RNA polymerase sigma factors are bacterial proteins that guide RNA polymerase to the promoters where transcription begins. The target here is one of them, or possibly a single domain of one.

Target sequence: MKNRDFEEYYLKYRSLVVKVAMDRIGNYQVAQEICQKVFIAFYTNMERIEPAFVKAWLIRCTNNAVIDYMRMAQTKKEVLSTNSVSVDGNNLVEKSMELYQEKMYSRDLAGRIFREVRAVNEQWYEVLILCCVEGMSYAEAAKKLDISESVLRARLYRARVYIKEKFGDEYKECKL

The binder is a minibinder of 69 residues that folds into three helices.

Starting binder sequence: GLSEEEIEEKREKYAKRVKDIKDKAEKLDDDDEEDKDKKFNLFLELILANFFYGGDGFTEEYLEVLRAL

This is the structural model for those sequences.
């Protein structure tokens, strides 16, 4: 299942990842190397990534890898013989535990919301991904799905009502 | 359903939450592997805030923060 799912994601998103890297790097060989690193990281993390977020995760991982590449290349050109002071890791371990707990809550809730919505209505799921996760305008999302903006707005509204009714009590913030 | 006062309260909570997420994201170090993971978690928190506090559409600030994360 994991290898079959990975192959499907790779085939679906490889060209997008290369394009995102190329748009910023301008070097096809480097963009391909970044693509390889991105999909290696994806394979390691994919069981923790809800399907609804895979595209968004891949784009962000690509942008991070591009930034890393640019900084390493710049450092190699500009600075040669300076020792860097390393950061003490003890405080980072404590902070990592607190952030780990926060990450698990948000990832768990967001994942359950999208799985439940998909099970209830695939059309609601599609509009949530395009509009909320990917940030498409209503016009662009409606065109992509071959529906009117009126239909898209109705689906988005109904999906949001369902989410608030099913998960609203659970989402309560600690500001009481 | 909701009164005009209740609608405005939700709008204010949403704007505050989006700004808080933006501020947290701006403090993150792009070179830190843990901060890359935190940035993705902030992206998920932004989506959740939109689901529960957002109105019928997306504000320009929401879209700006979404794209930056």
């Amino acid at each position: 299942m994991k290898n079959r799912d990975f192959e499907e994601y790779y085939l679906k998103y490889r060209s997008l990842v290369v394009k995102v890297a190329m748009d910023r790097i301008g070097n096809y060989q480097v963009a391909q190397e970044i693509c390889q690193k991105v999909f290696i990281a994806f394979y390691t993390n994919m069981e923790r990534i809800e399907p609804a977020f895979v595209k968004a995760w891949l784009i962000r991982c690509t942008n991070n890898a591009v930034i890393d590449y640019m900084r390493m290349a710049q450092t190699k050109k500009e600075v040669l013989s300076t020792n860097s002071v390393s950061v003490d890791g003890n405080n980072l371990v404590e902070k990592s535990m607190e952030l780990y707990q926060e990450k698990m809550y948000s990832r768990d809730l967001a994942g359950r919301i999208f799985r439940e919505v998909r099970a209830v209505n695939e059309q609601w799921y599609e509009v949530l991904i395009l509009c909320c996760v990917e940030g498409m305008s209503y016009a662009e999302a409606a065109k992509k799905l071959d529906i009117s903006e009126s239909v898209l707005r109705a689906r988005l509204y109904r999906a949001r009502v369902y989410i608030k009714e099913k998960f609203g009590d659970e989402y309560k913030e600690c500001k009481l | 359903g909701l009164s005009e006062e209740e609608i405005e309260e939700k709008r204010e909570k949403y704007a505050k939450r989006v700004k808080d997420i933006k501020d947290k994201a701006e403090k993150l170090d792009d070179d830190d592997e843990e901060d890359k993971d935190k940035k993705f978690n902030l992206f998920l928190e932004l989506i959740l805030a939109n689901f529960f506090y957002g109105g019928d559409g997306f504000t320009e600030e929401y879209l700006e923060v979404l794209r930056a994360l």

The site lies mostly on the target's helices. Its greasy part includes Phe53, Trp57, Leu109, Ala110, Ile113, Phe114, Cys132, Ile163 and Phe167. Around this sit basic residues, among them Arg60, Arg71, Lys103, Arg107, Arg153 and Arg160, with the acidic Asp68 close by. The binder's second helix supplied most of the starting contacts. The structures were modelled, and a computation, not an experiment, judged whether each change helped, hurt or left binding alone.

The starting binder was the first working design. Each variant was built on the working design of the moment and replaced it only if it was predicted to be better.

The first variant carried Leu48→Tyr/Arg67→Asn, and it came out far behind in the prediction, so the working design stayed as it was. Leu48, on the second helix, had packed against the target's Leu109 and Ala110, while Arg67, on the third, had no steady contact. With both mutations the model found no placement it could trust. Tyrosine is much bulkier than leucine, which may have been too much for this spot.

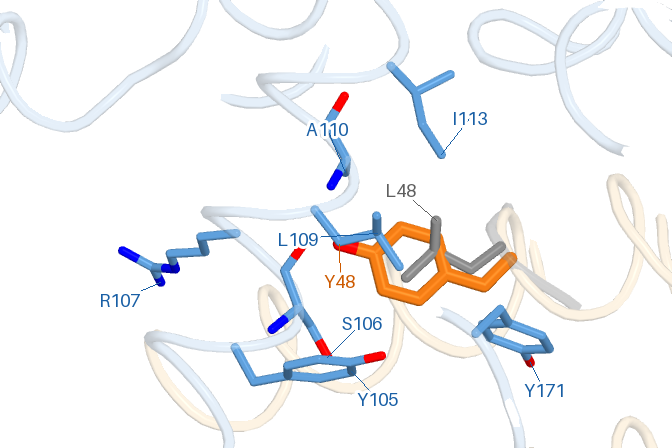
Leu48→Tyr, with the variant laid onto the earlier design's pose: old side chain gray, new one orange, and target residues including Leu109, Ala110 and Ile113 blue. Here and below, any dashes link polar atoms that lie close in one sampled model; only those that persist from model to model count as bonds in the text.

Next came Leu48→Phe/Phe51→Tyr, which was far less likely to bind, by the model; the working design was kept. Phe51 had sat among the target's Ile113, Phe114, Leu128, Cys132 and Ile163. The binder shifted, leaving Tyr51 against Ala110, Gly111 and Phe114, while Phe48 packed on Ala110, Ile113, Phe114 and Cys132. Tyrosine's polar hydroxyl probably suits so greasy a pocket poorly, though the two mutations were not tested apart.

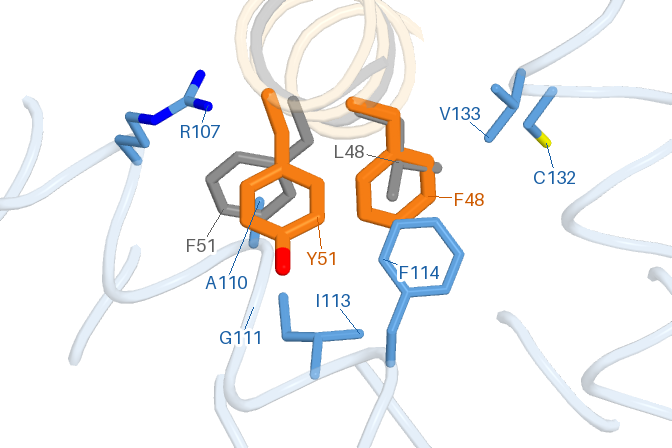
Leu48→Phe and Phe51→Tyr, with the old binder laid onto the new pose, near the target's Ala110, Ile113, Phe114 and Cys132.

The variant Glu33→Arg/Ile47→Phe fell far behind the working design in the prediction and was set aside. Glu33 had been near the target's Asp68, an unfavorable pairing of like charges, and Ile47 had packed on the target's Val133. On charge alone, arginine at 33 looks sensible. Yet no reliable pose emerged, so the contacts cannot say which mutation did the harm.

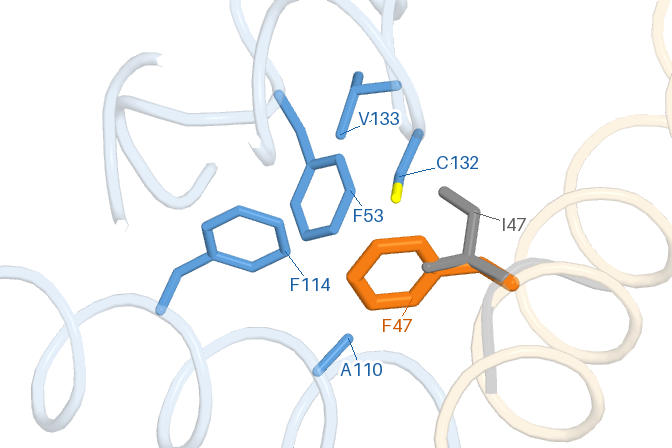
Ile47→Phe beside the target's Phe53, Ala110, Phe114, Cys132 and Val133.

With Phe40→Lys/Arg67→Lys, the binder was again much less likely to bind, by the model, and the working design did not change. Phe40 had packed on the target's Trp57 and Arg60; Lys40 lost both and only grazed Arg107 in a shifted pose. Residue 67 had no steady contact before or after. A likely reason is that lysine gives up the aromatic packing and adds positive charge beside arginines.

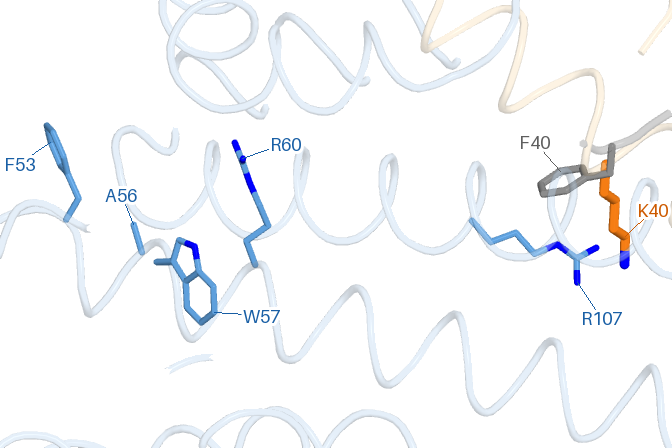
Phe40→Lys near the target's Phe53, Ala56, Trp57, Arg60 and Arg107.

Ala49→Phe/Leu66→Lys came out behind in the prediction, by a plain margin, and was not carried forward. Ala49 had made slight contact with the target's Tyr171, and Phe49 made only slight contact with Cys132 and Val133. Leu66 had given a backbone hydrogen bond to the target's Arg60. Lys66 instead formed a salt bridge with Glu102 and a hydrogen bond to Ser106 as the binder moved. These gains look favorable, so the contacts do not explain the result.

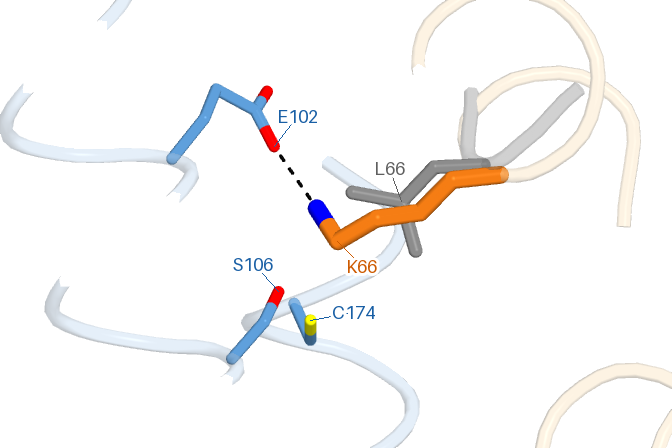
Leu66→Lys, with the old binder laid onto the new pose, near the target's Glu102, Ser106 and Cys174.

Asp56→Phe/Phe58→Val, both in the loop before the third helix, was also less likely to bind, by the model, and the working design remained. Phe58 had packed on the target's Cys131, Cys132 and Tyr138, whereas Val58 held nothing steadily. Asp56 had only brushed Tyr157, and Phe56 had no steady contact. The pose shifted, and the binder's Thr59 picked up Lys103. Valine's smaller side chain may simply reach less of the surface.

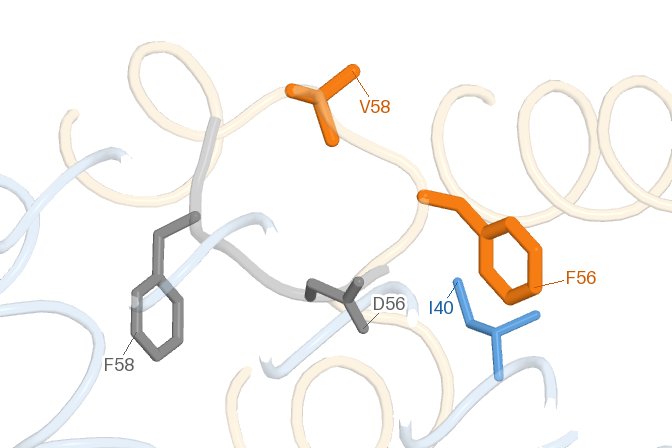
Asp56→Phe and Phe58→Val, with the old binder laid onto the new pose and the target's Ile40 drawn.

The variant Lys38→Arg/Leu66→Phe was placed far behind the working design by the prediction, and it too was dropped. Lys38 had packed on the target's Leu99, a contact Arg38 did not keep. Phe66 packed on Ser106 and made its backbone hydrogen bond to Lys175 rather than Arg60, in a shifted pose. The contacts show a rearrangement but not which mutation was responsible.

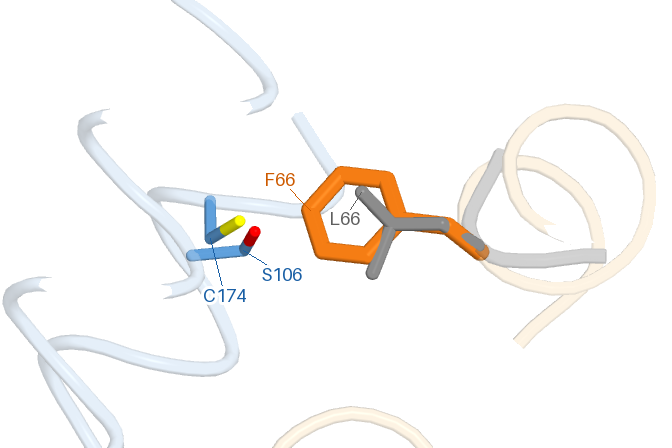
Leu66→Phe, with the old binder laid onto the new pose, near the target's Ser106 and Cys174.

Asn41→Asp/Phe51→Leu came out ahead in the prediction and became the new working design. Asp41 kept the packing on the target's Lys103 and added a salt bridge with Arg107, which an uncharged asparagine cannot form. Leu51 covered less than Phe51 had, touching Phe114 and Ile163. The pose also shifted, bringing the binder's Asp56 into a salt bridge with Arg153 and Ile47 onto Phe114. The gain belongs to the pair, since neither mutation was tried alone.

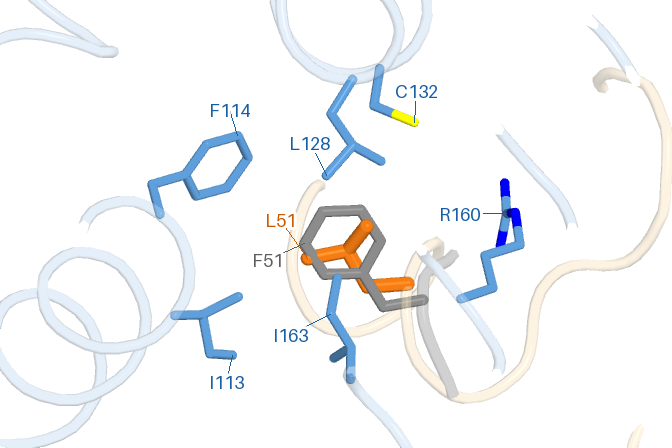
Phe51→Leu among the target's Ile113, Phe114, Leu128, Cys132 and Ile163.

Then Arg17→Met/Asp41→Gln was tried, and it was about as likely to bind as the working design, by the model, so the latter was retained. Met17, on the first helix, packed on the target's Tyr171 where Arg17 had packed on Leu176. Gln41 still packed on Lys103 but, being uncharged, lost the salt bridge with Arg107. The salt bridge between the binder's Asp56 and Arg153 went too. The Asp41 salt bridge therefore may not be essential, unless Met17 made up for its loss.

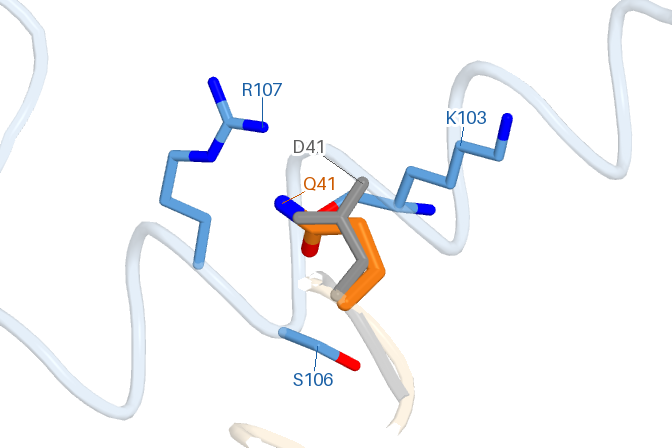
Asp41→Gln near the target's Lys103, Ser106 and Arg107.

Leu44→Met/Glu45→Pro, in the middle of the second helix, came out far behind in the prediction, and the working design stood. Leu44 had packed on the target's Phe53 and Arg107, while Glu45 had only skimmed Ser106. The variant gave no dependable pose. Proline tends to disrupt the middle of a helix, which probably matters here, although Leu44→Met was not examined separately.

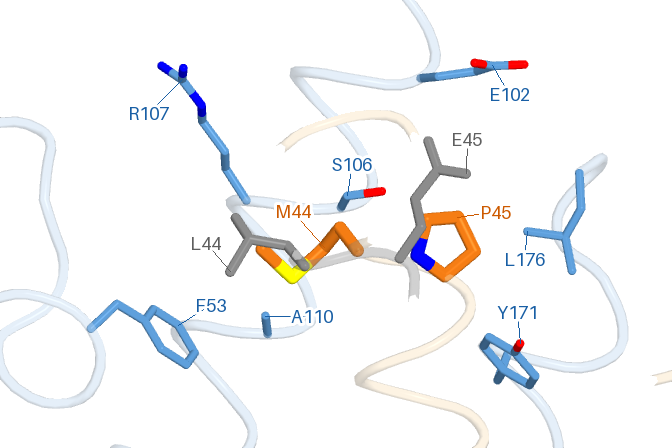
Leu44→Met and Glu45→Pro, with the variant laid onto the earlier design's pose, near the target's Phe53, Ser106, Arg107 and Ala110.

The variant Gly55→Asp/Leu63→Asn was more likely to bind, by the model, and took over as the working design. Leu63, on the third helix, had hardly met the target's Gly135; Asn63 packed on it and its side chain hydrogen-bonded to its backbone. Position 55 stayed at the fringe, near Arg160. Elsewhere the binder's Asn50 gained Cys132, while Lys38 let go of Leu99. Asparagine's polar side chain can make a hydrogen bond that leucine cannot, a plausible source of the gain, though Gly55→Asp came with it.

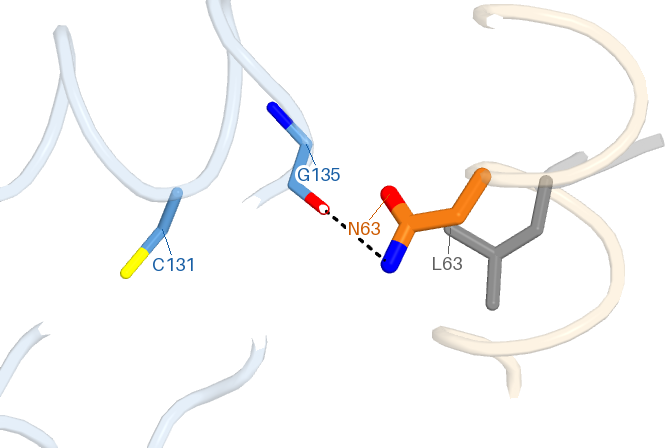
Leu63→Asn near the target's Cys131 and Gly135.

Lys36→Arg/Leu51→Gln left the binder far less likely to bind, by the model, so it was not kept. Lys36 had packed on the target's Asn64 and formed a salt bridge with Asp68; Arg36 had neither in the very different pose that resulted. Leu51 had packed on Ile113, Phe114 and Ile163, and Gln51 touched Ala110 and Phe114 instead. A polar amide is probably a poor match for that greasy pocket.

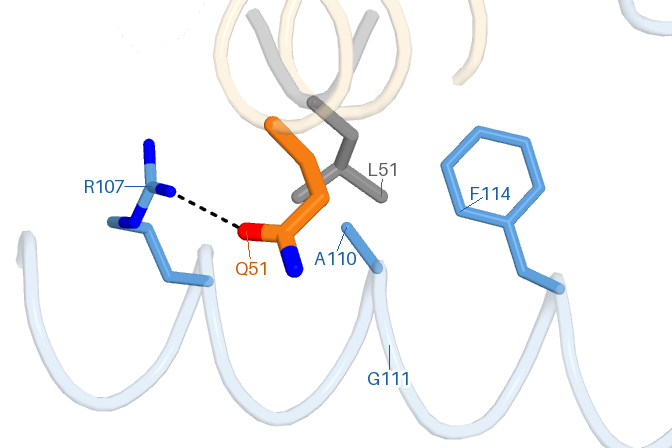
Leu51→Gln, with the old binder laid onto the new pose, near the target's Arg107, Ala110, Gly111 and Phe114.

In the variant Lys36→Glu/Asp56→Ile, predicted binding dropped far behind that of the working design, which was kept. Asp56 had by now formed salt bridges with the target's Arg153 and Arg160 and a hydrogen bond to Tyr138. Ile56 held none of these, and Glu36 merely approached Lys175 in a different pose. A fitting inference is that neither replacement could make the salt bridges of the residue it replaced.

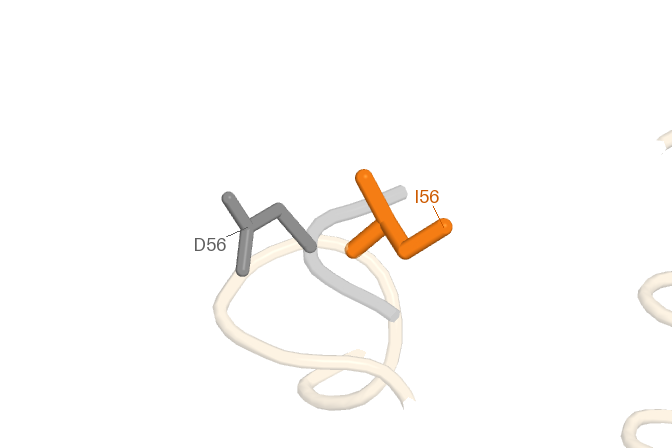
Asp56→Ile, with the old binder laid onto the new pose; no target residue lies close enough to be drawn.

Lys36→Arg/Phe43→Tyr came out far behind in the prediction, and the working design was unchanged. Phe43 had packed on the target's Ala56 and Arg60, while Lys36 had its contacts with Asn64 and Asp68. The model offered no convincing pose. Tyrosine's added hydroxyl may be unwelcome at 43, but this variant alone cannot separate the two mutations.

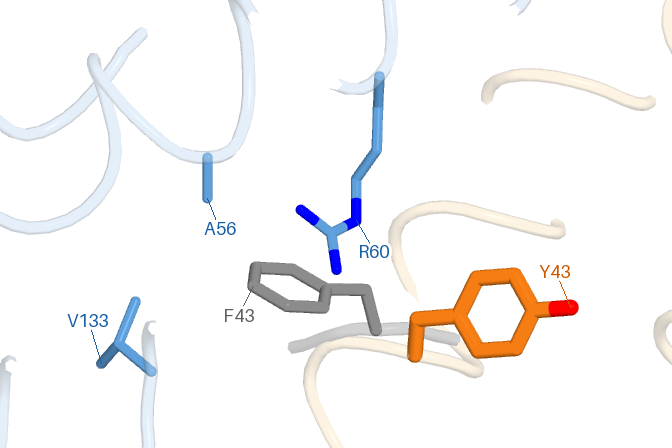
Phe43→Tyr, with the variant laid onto the earlier design's pose, near the target's Ala56, Arg60 and Val133.

Gly54→Ala/Asn63→Gln was less likely to bind, by the model, and the working design held its place. Gln63 lost the hydrogen bond to the backbone of the target's Gly135 and only grazed that residue. Ala54 stayed at the margin, near Arg160 and Lys164. The binder's Phe58 regained Cys131, Cys132 and Tyr138, evidently without rescuing the prediction. Glutamine has the same amide as asparagine on a longer side chain, so length may matter here.

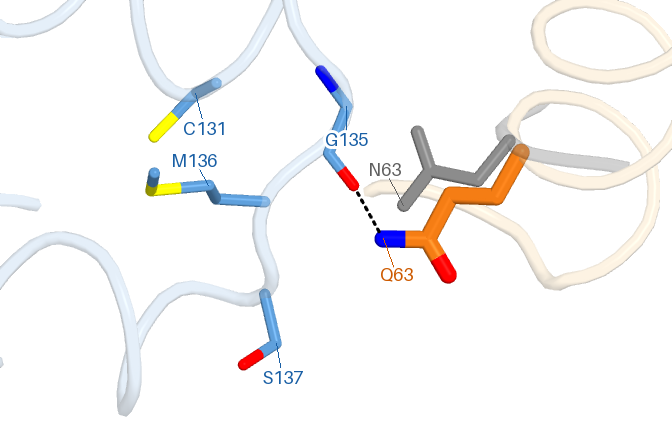
Asn63→Gln near the target's Cys131, Gly135, Met136 and Ser137.

The variant Ala15→Met/Lys36→Arg/Ala49→Val came out ahead in the prediction and became the working design. Arg36 kept the packing on the target's Asn64 and the salt bridge with Asp68, and its side chain added a hydrogen bond to the backbone of Asn64. Arginine keeps lysine's positive charge and has more hydrogen-bonding groups, which may have helped. Met15 had no steady contact and Val49 still only brushed Tyr171, but their share in the gain is unknown.

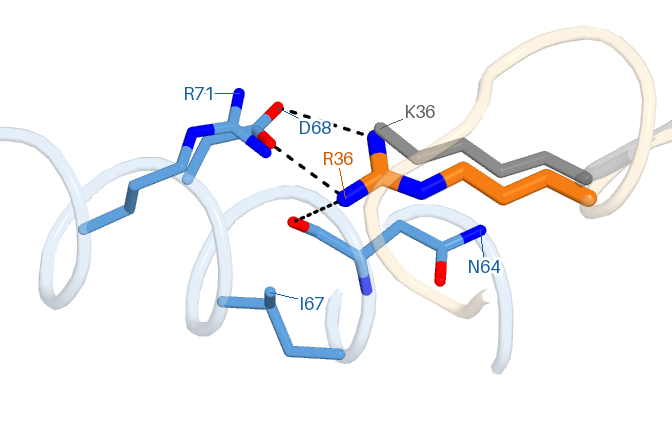
Lys36→Arg near the target's Asn64, Ile67, Asp68 and Arg71.

That variant was the best design overall. It was predicted to be far better than the starting binder, with a confidently modelled interface, and it combines Ala15→Met, Lys36→Arg, Asn41→Asp, Ala49→Val, Phe51→Leu, Gly55→Asp and Leu63→Asn.

Final binder sequence: GLSEEEIEEKREKYMKRVKDIKDKAEKLDDDDEEDRDKKFDLFLELILVNLFYGDDGFTEEYNEVLRAL

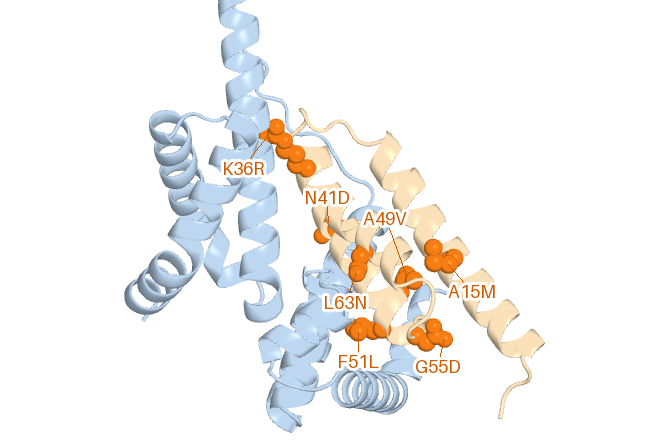
The whole final complex, with the target pale blue, the binder pale orange, and the side chains that differ from the start shown as orange spheres.

What does this target want from a binder? The predictions favor a second helix with a greasy face. Leu44, Ile47, Leu48, Leu51 and Phe52 cover the target's pocket around Phe53, Ala110, Ile113, Phe114 and Ile163, while Phe40 and Phe43 pack around Ala56, Trp57 and Arg60. At 48, both larger aromatics accompanied large predicted losses. At 51, leucine was part of a gain, while tyrosine and glutamine each appeared in variants that fell far behind. Lysine at 40 and tyrosine at 43 also came with large losses, though always alongside another mutation.

Around that core, charge should be matched. A positive residue at 36 suits the target's Asp68: arginine appeared in both failing and successful company, so its partners mattered, while glutamate came with a large loss. Asp31 and Asp37 face basic residues, as does Asp56, where both greasy replacements accompanied losses. Asp41 fits the same pattern, yet glutamine there, paired with Arg17→Met, cost nothing noticeable.

On the third helix, the predictions favor asparagine at 63, whose side chain reaches the backbone of the target's Gly135; the longer glutamine lost that bond. Leu66 is best left alone, since lysine and phenylalanine both came with losses, for reasons the contacts do not settle. The things to avoid are polar groups in the greasy pocket, bulky rings at 48, acid beside Asp68, and proline in the middle of the second helix. All of this rests on prediction, and because the mutations were tested in groups, each lesson is a hypothesis to test one mutation at a time.